The starting design was a nanobody modelled against a hydrogenase maturation protease from an Acidobacteriota bacterium, with its CDRs and framework wrapped around a target loop. Structures and binding effects alike were computed rather than measured.

Target sequence: MNKSGLTQHDGKALLIGIGNEWRGDDGVGILAARMIREAMIESLTVIEQSGDGAQLMEAWQGAGKVIIIDAMQSGAAPGAFRLMNAGQSPLPANILKGSSHTFGLVEAIELSRALGTLPRELFVYGIEGKQFEIGSALSAEAVKAAETLVAEFQKNV

Starting nanobody: QVQLVESGGGLVQAGGSLRLSCAVSGRTSGIFSLGWFRQAPGKEREFVAGIRWSSGITYVADSAKGRFTISRDNAKNSVYLQMDSLKPEDTALYYCAAYVILYGISGSSYRSEIYWGQGTQVTVSS

The predicted pose of the binder on its target:
């Protein structure tokens, strides 16, 4: 029985969209989370986060399954997906977009692993971005990738 | 289209406080978040603080954490930036911005747009 007073843990997977909507395709995780929430999938609890590591650790405290959607800047084609299982192994170096946070997603995952508090299942969907400048819009490629990902969640949940 | 009008800038001594206001008008549907940016002479425009429209979740740049607070009044369609413990390095032109997500018509995909105000000057003397 989960007795956390602040963390909701009702048997649903926790989906976290990460991003900074003011930096172009770094907003794609936020867009995807918004779209998934609007799809009203009952097996998911959906939240949006900036990518601050302390807030992420607080948000996933006590969760059994966590799904992260975040932008990538890895050299792949814009709009490409990558599903990574951070519960089983560390994320590849330098795959996620560089964070403006001193303590971000990768650091939060590895600290939680070291402390033994990492969610048992933690998956990261990376979406390769095209443009990241302050004030740029989401690229067509990033938007299409988010729409495709949402359609996959609707089919498989 | 969205129109943004900033006010509340001015001259203040170091250690002082100012409250900036951003009045939001025009076509406000689709606003996802509102934010404050600043640009000092010779520097790039930088993010200061933001607030998500529907959830009210706020986020603040590291340089402003503990000193600046963003808030909103939905009844007045206004966003505020409370700036405390001001330092000379906070001197800049401060812009309000609106991040808007638009749903396409006739099979168009989502798109995003950012609207900017004209800015309000904050000058912090030592």
């Amino acid at each position: 029985m989960n007795k956390s007073g602040l963390t909701q843990h009702d048997g649903k997977a926790l989906l976290i969209g990460i991003g900074n909507e003011w930096r172009g395709d770094d907003g794609v995780g936020i867009l995807a989370a918004r779209m998934i929430r609007e799809a009203m999938i009952e097996s998911l609890t959906v939240i949006e986060q900036s990518g601050d590591g302390a807030q992420l650790m607080e948000a996933w405290q006590g969760a059994g399954k966590v799904i992260i959607i975040d932008a990538m800047q890895s050299g792949a084609a814009p709009g490409a997906f990558r599903l990574m299982n951070a519960g089983q192994s560390p994320l590849p170096a330098n795959i996620l977009k560089g964070s403006s946070h001193t303590f971000g997603l990768v650091e939060a995952i590895e600290l939680s692993r070291a402390l033994g508090t990492l969610p048992r299942e933690l998956f990261v969907y990376g979406i390769e971005g095209k443009q990241f400048e302050i004030g740029s819009a989401l690229s067509a490629e990033a938007v299409k990738a988010a729409e495709t990902l949402v359609a996959e969640f609707q089919k498989n949940v | 289209q969205v129109q943004l009008v900033e006010s509340g800038g001015g001259l203040v001594q170091a250690g002082g406080s100012l409250r900036l206001s951003c009045a939001v008008s025009g076509r406000t549907s689709g606003i996802f978040s509102l934010g404050w940016f600043r640009q000092a002479p010779g520097k790039e425009r930088e993010f200061v603080a933001g607030i998500r429209w529907s959830s009210g979740i706020t986020y603040v740049a590291d340089s402003a954490k503990g000193r600046f607070t963003i808030s909103r009044d939905n009844a007045k369609n206004s966003v505020y930036l409370q700036m405390d413990s001001l330092k000379p390095e906070d001197t800049a032109l401060y812009y309000c911005a609106a991040y808007v997500i638009l749903y396409g018509i006739s099979g168009s995909s989502y798109r995003s747009e950012i609207y900017w105000g004209q800015g309000t000057q904050v000058t912090v003397s030592s």

Numbering is sequential along each chain, not an antibody scheme, and residues belong to the nanobody unless assigned to the target. The target's W22 lay against framework F37 and F47, CDR2 Y59, and CDR3 A97, Y99 and I114. Next door, target E21 took hydrogen bonds from S33 and Y59 and a salt bridge from R52. CDR3 also reached the target's helical L31, M35 and E147, and its loop residue L138. Each design was compared with the parent, the best design up to that point.

F32L and S33G in CDR1, with Y110M in CDR3, gave a predicted loss. L32 kept the phenylalanine's contacts with target E21, I30 and R34, and M110 spread from target M35 to L31 and V143. Glycine, however, gave up the serine's hydrogen bond to target E21 with no side chain to replace it, which may have outweighed the added packing.

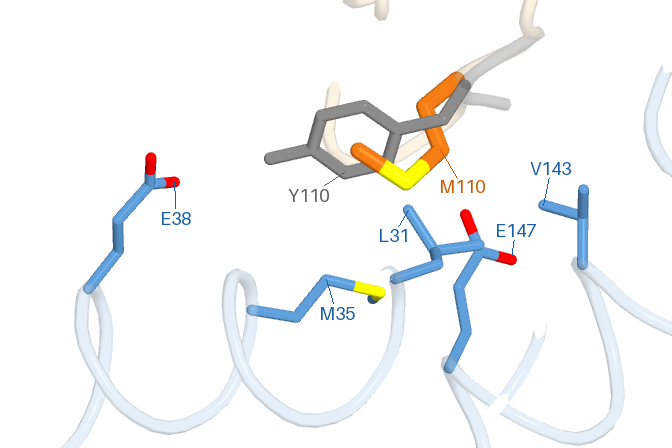
Y110M beside target L31, M35 and V143, with the old side chain in gray, the new one in orange and target residues in blue. Here and below, any dashes link polar atoms that lie close in one sampled model; the text goes by what most predictions agree on, which may be fewer bonds.

With F32Y, L34M and A97L, computed binding fell sharply, and the model could not place the nanobody reliably. A97 had sat against target W22, where leucine may have been too bulky, though either CDR1 substitution could also have been responsible.

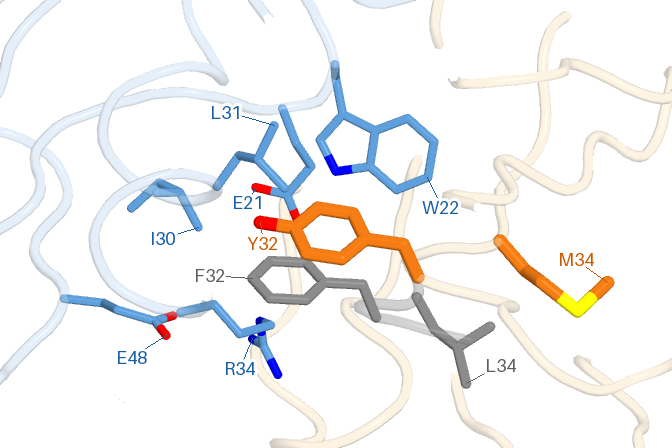
F32Y and L34M with target E21, W22, I30 and R34.

The design carrying S33G, L34I and Y110L was predicted to bind far worse, with no dependable binding mode. It again removed the hydroxyl that bonded to target E21, while also altering side chains near target W22 and M35, so the cause could not be isolated.

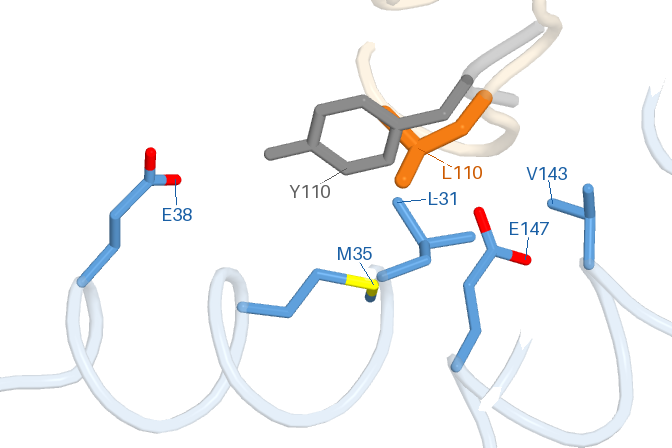
Y110L with target L31, M35 and V143.

S54K in CDR2 and Y99R in CDR3 brought a large predicted loss and left the pose unresolved. S54 had grazed target R34, an uncomfortable neighbor for lysine, and Y99 had laid its ring against target E21 and W22. Charge repulsion and the missing ring were both plausible explanations.

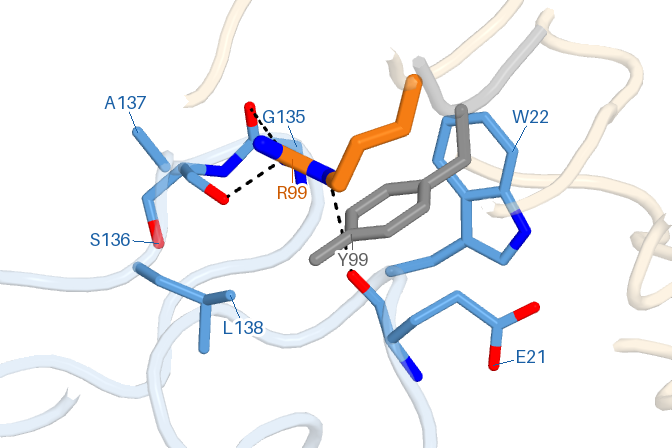
Y99R with target E21, W22 and L138.

F32S with S33A strengthened the modelled interaction, and this design became the parent. S32 only brushed target I30 and R34, while A33 packed on target E21 in place of the hydrogen bond. Evidently neither the large ring nor that bond was essential. Smaller side chains may have let CDR1 settle better, but the contacts alone did not explain the gain.

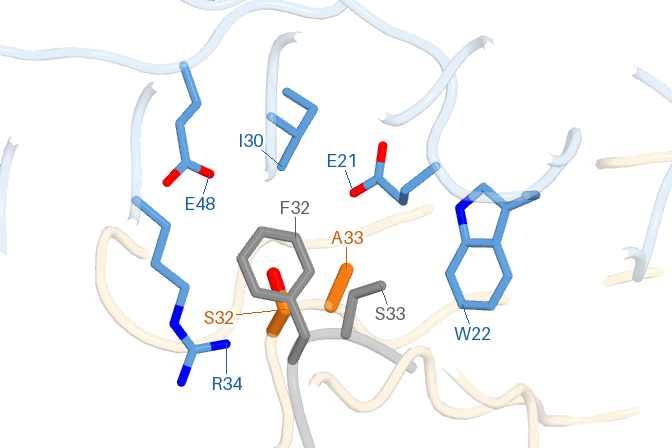
F32S and S33A with target E21, I30 and R34.

T58I and Y110N left computed binding essentially unchanged, so the parent stayed. In that parent, Y110 packed on target L31 and M35 and hydrogen-bonded to target E38. Asparagine exchanged these contacts for hydrogen bonds to target E147, perhaps an even trade. T58 had been marginal to the interface, and I58 made no lasting contact.

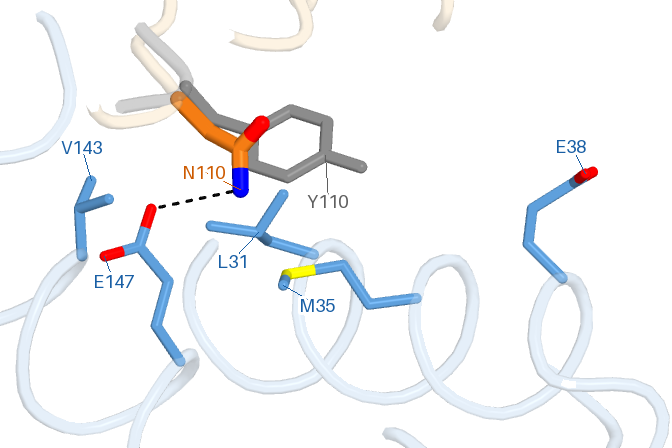
Y110N with target L31, M35, E38 and E147.

Combining S32R, Y59Q and I114F made the modelled interaction much weaker, and no trustworthy pose emerged. Each carried a risk: arginine added positive charge near target R34, glutamine replaced a tyrosine bonded to target E21 and W22, and phenylalanine added bulk where I114 fitted against target W22 and G135.

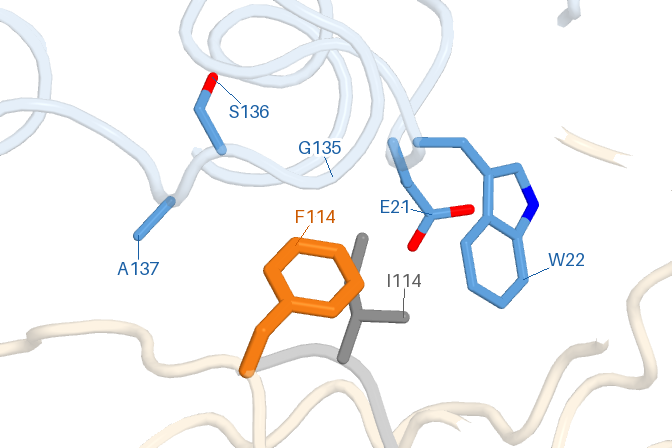
I114F with target W22 and G135.

Computed binding went down with L34T and Y110F. T34, like the leucine, made only glancing contact with target W22. F110 still packed on target L31 and M35 and picked up target E147, but lacked the hydroxyl to bond with target E38. That bond may have mattered when the other side-chain contacts stayed nonpolar, although L34T could equally have disturbed the nanobody's core.

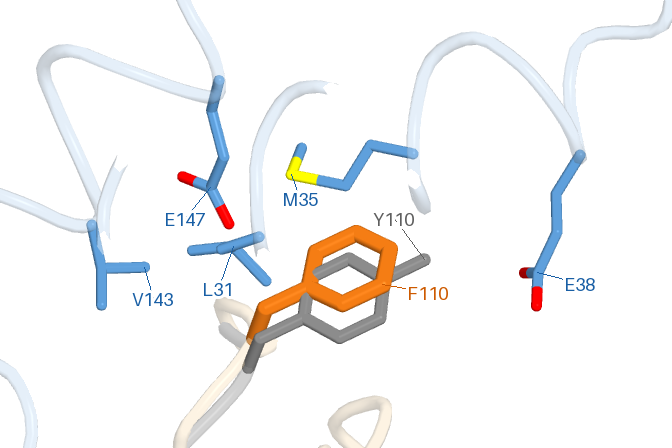
Y110F with target L31, M35, E38 and E147.

Y99N and S112T, both in CDR3, were together predicted to bind worse. N99 still packed on target E21 and W22 and added a hydrogen bond to the backbone of the former, while T112 reproduced the serine's contacts with target L138. The amide may have been a poor replacement for a ring, but the threonine's extra methyl was also suspect.

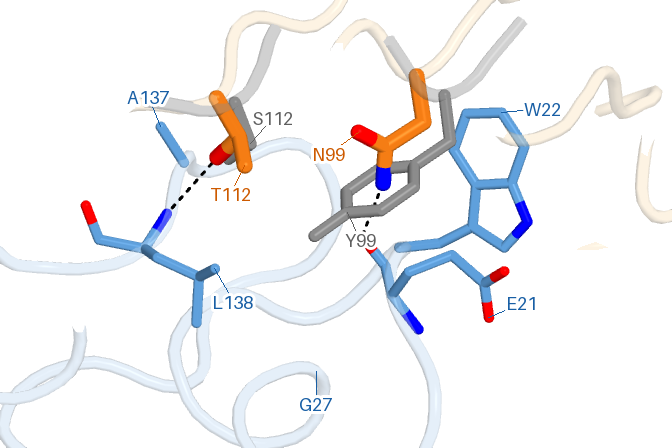
Y99N and S112T with target E21, W22 and L138.

Pairing R52S with S112T produced a large predicted loss. R52 had formed salt bridges with target E21 and E48 and a hydrogen bond to the target's G19 backbone; serine offered just a hydrogen bond to target E21. Y59 also lost its bonds to target E21 and W22, while T112 held on to target L138. Nothing in this combination appeared to compensate for the lost polar network.

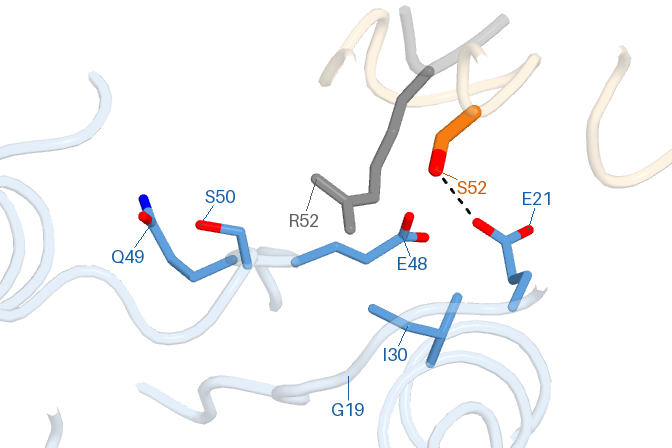
R52S with target G19, E21 and E48.

R52W and Y59F sent computed binding steeply down, without a reliable pose. Both removed polar groups that had engaged target E21, and tryptophan may have been too large and rigid for the space between target E21 and E48.

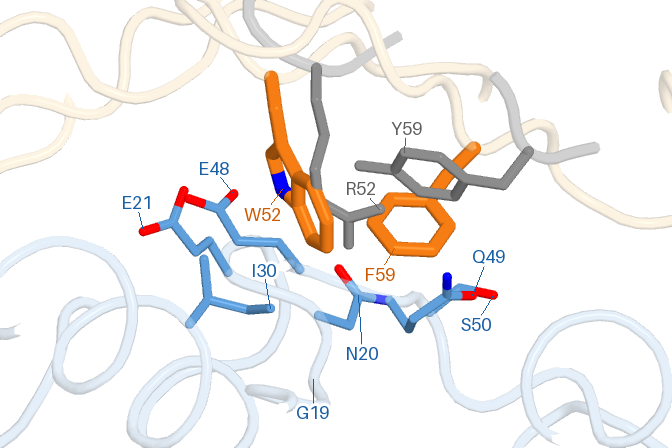
R52W and Y59F with target G19, E21, E48 and S50.

For Y99L with S109R, the prediction was much weaker binding, and the complex was poorly defined. Leucine offered target E21 and W22 neither a flat ring nor a polar group. S109 had only skimmed target V143 and E147, so there was little contact to lose there.

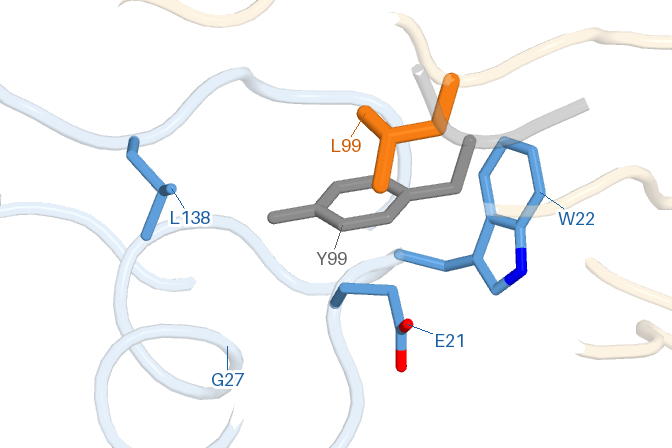
Y99L with target E21, W22 and L138.

R52S, Y99H and S109R together yielded a predicted gain and were carried forward. S52 hydrogen-bonded to target E21 and R34. H99 retained the packing on target E21 and W22, extended it to target L138, and bonded to the target's E21 backbone. R109 bonded to target E147 through its own backbone, without a salt bridge.

Both R52S and S109R had appeared in heavily losing designs, so their effects seemed to depend on context. Histidine was an attractive explanation, combining a ring like tyrosine's with the backbone bond seen for asparagine, but it was never tested alone.

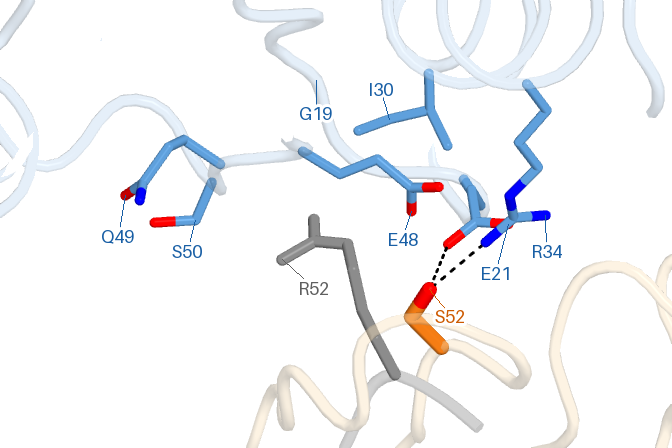
R52S with target E21, R34 and E48.

Adding I101V and G104D in CDR3 raised computed binding again, making this design the parent. V101 packed on target L31 as isoleucine had, and position 104 stayed out of sustained contact. A new hydrogen bond appeared between the L34 backbone and target W22, hinting at an indirect adjustment; the local contacts offered no explanation.

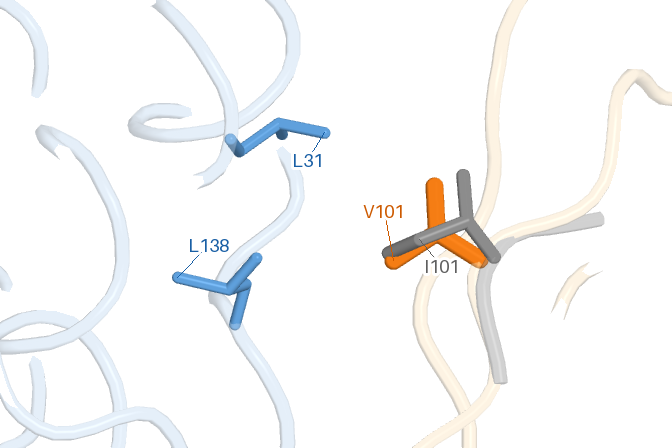
I101V with target L31 and L138.

G50W with S112V caused a large predicted loss, and the model found no convincing pose. G50 had lain at the edge of target W22, probably with little room for an indole. Valine also removed the hydroxyl with which S112 could bond to the target's L138 backbone.

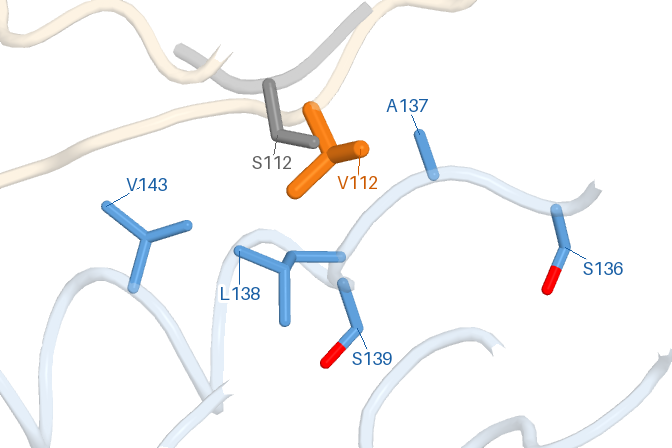
S112V, laid onto the parent's pose, with target A137, L138 and V143.

The best design overall carried F32S, S33A, R52S, Y99H, I101V, G104D and S109R. It was predicted to bind far better than the start, with a confidently modelled interface.

Final nanobody: QVQLVESGGGLVQAGGSLRLSCAVSGRTSGISALGWFRQAPGKEREFVAGISWSSGITYVADSAKGRFTISRDNAKNSVYLQMDSLKPEDTALYYCAAHVVLYDISGSRYRSEIYWGQGTQVTVSS

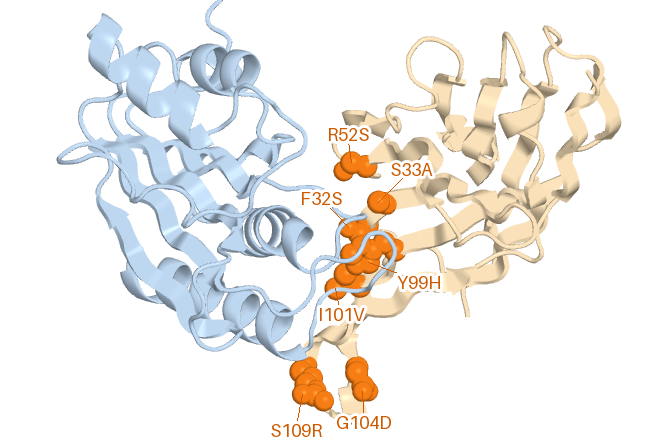
The whole final complex, with the target in pale blue, the nanobody in pale orange and side chains that differ from the start as orange spheres.

The predictions favored a binder that enclosed target W22 with aromatic F37 and F47, small A33 and A97, and aliphatic I114. At position 99 they favored a ring with hydrogen-bonding capacity, as in histidine. The target's charged E21, R34 and E48 were served by short polar side chains, the serines at 32, 52 and 54, while Y59 bonded to the target's G19 backbone. Across CDR3, a modest hydrophobe at 101 covered target L31, tyrosine at 110 covered target M35 and E147, and serine at 112 bonded to the target's L138 backbone. Asparagine at 110 was tolerated in an earlier parent.

The predictions argued against added bulk around target W22, new positive charges near target R34, glycine at 33, and replacing L34, Y59 or S112. Because every design combined substitutions, these preferences were inferences from combinations, and R52S showed how much a substitution's predicted value could depend on its partners.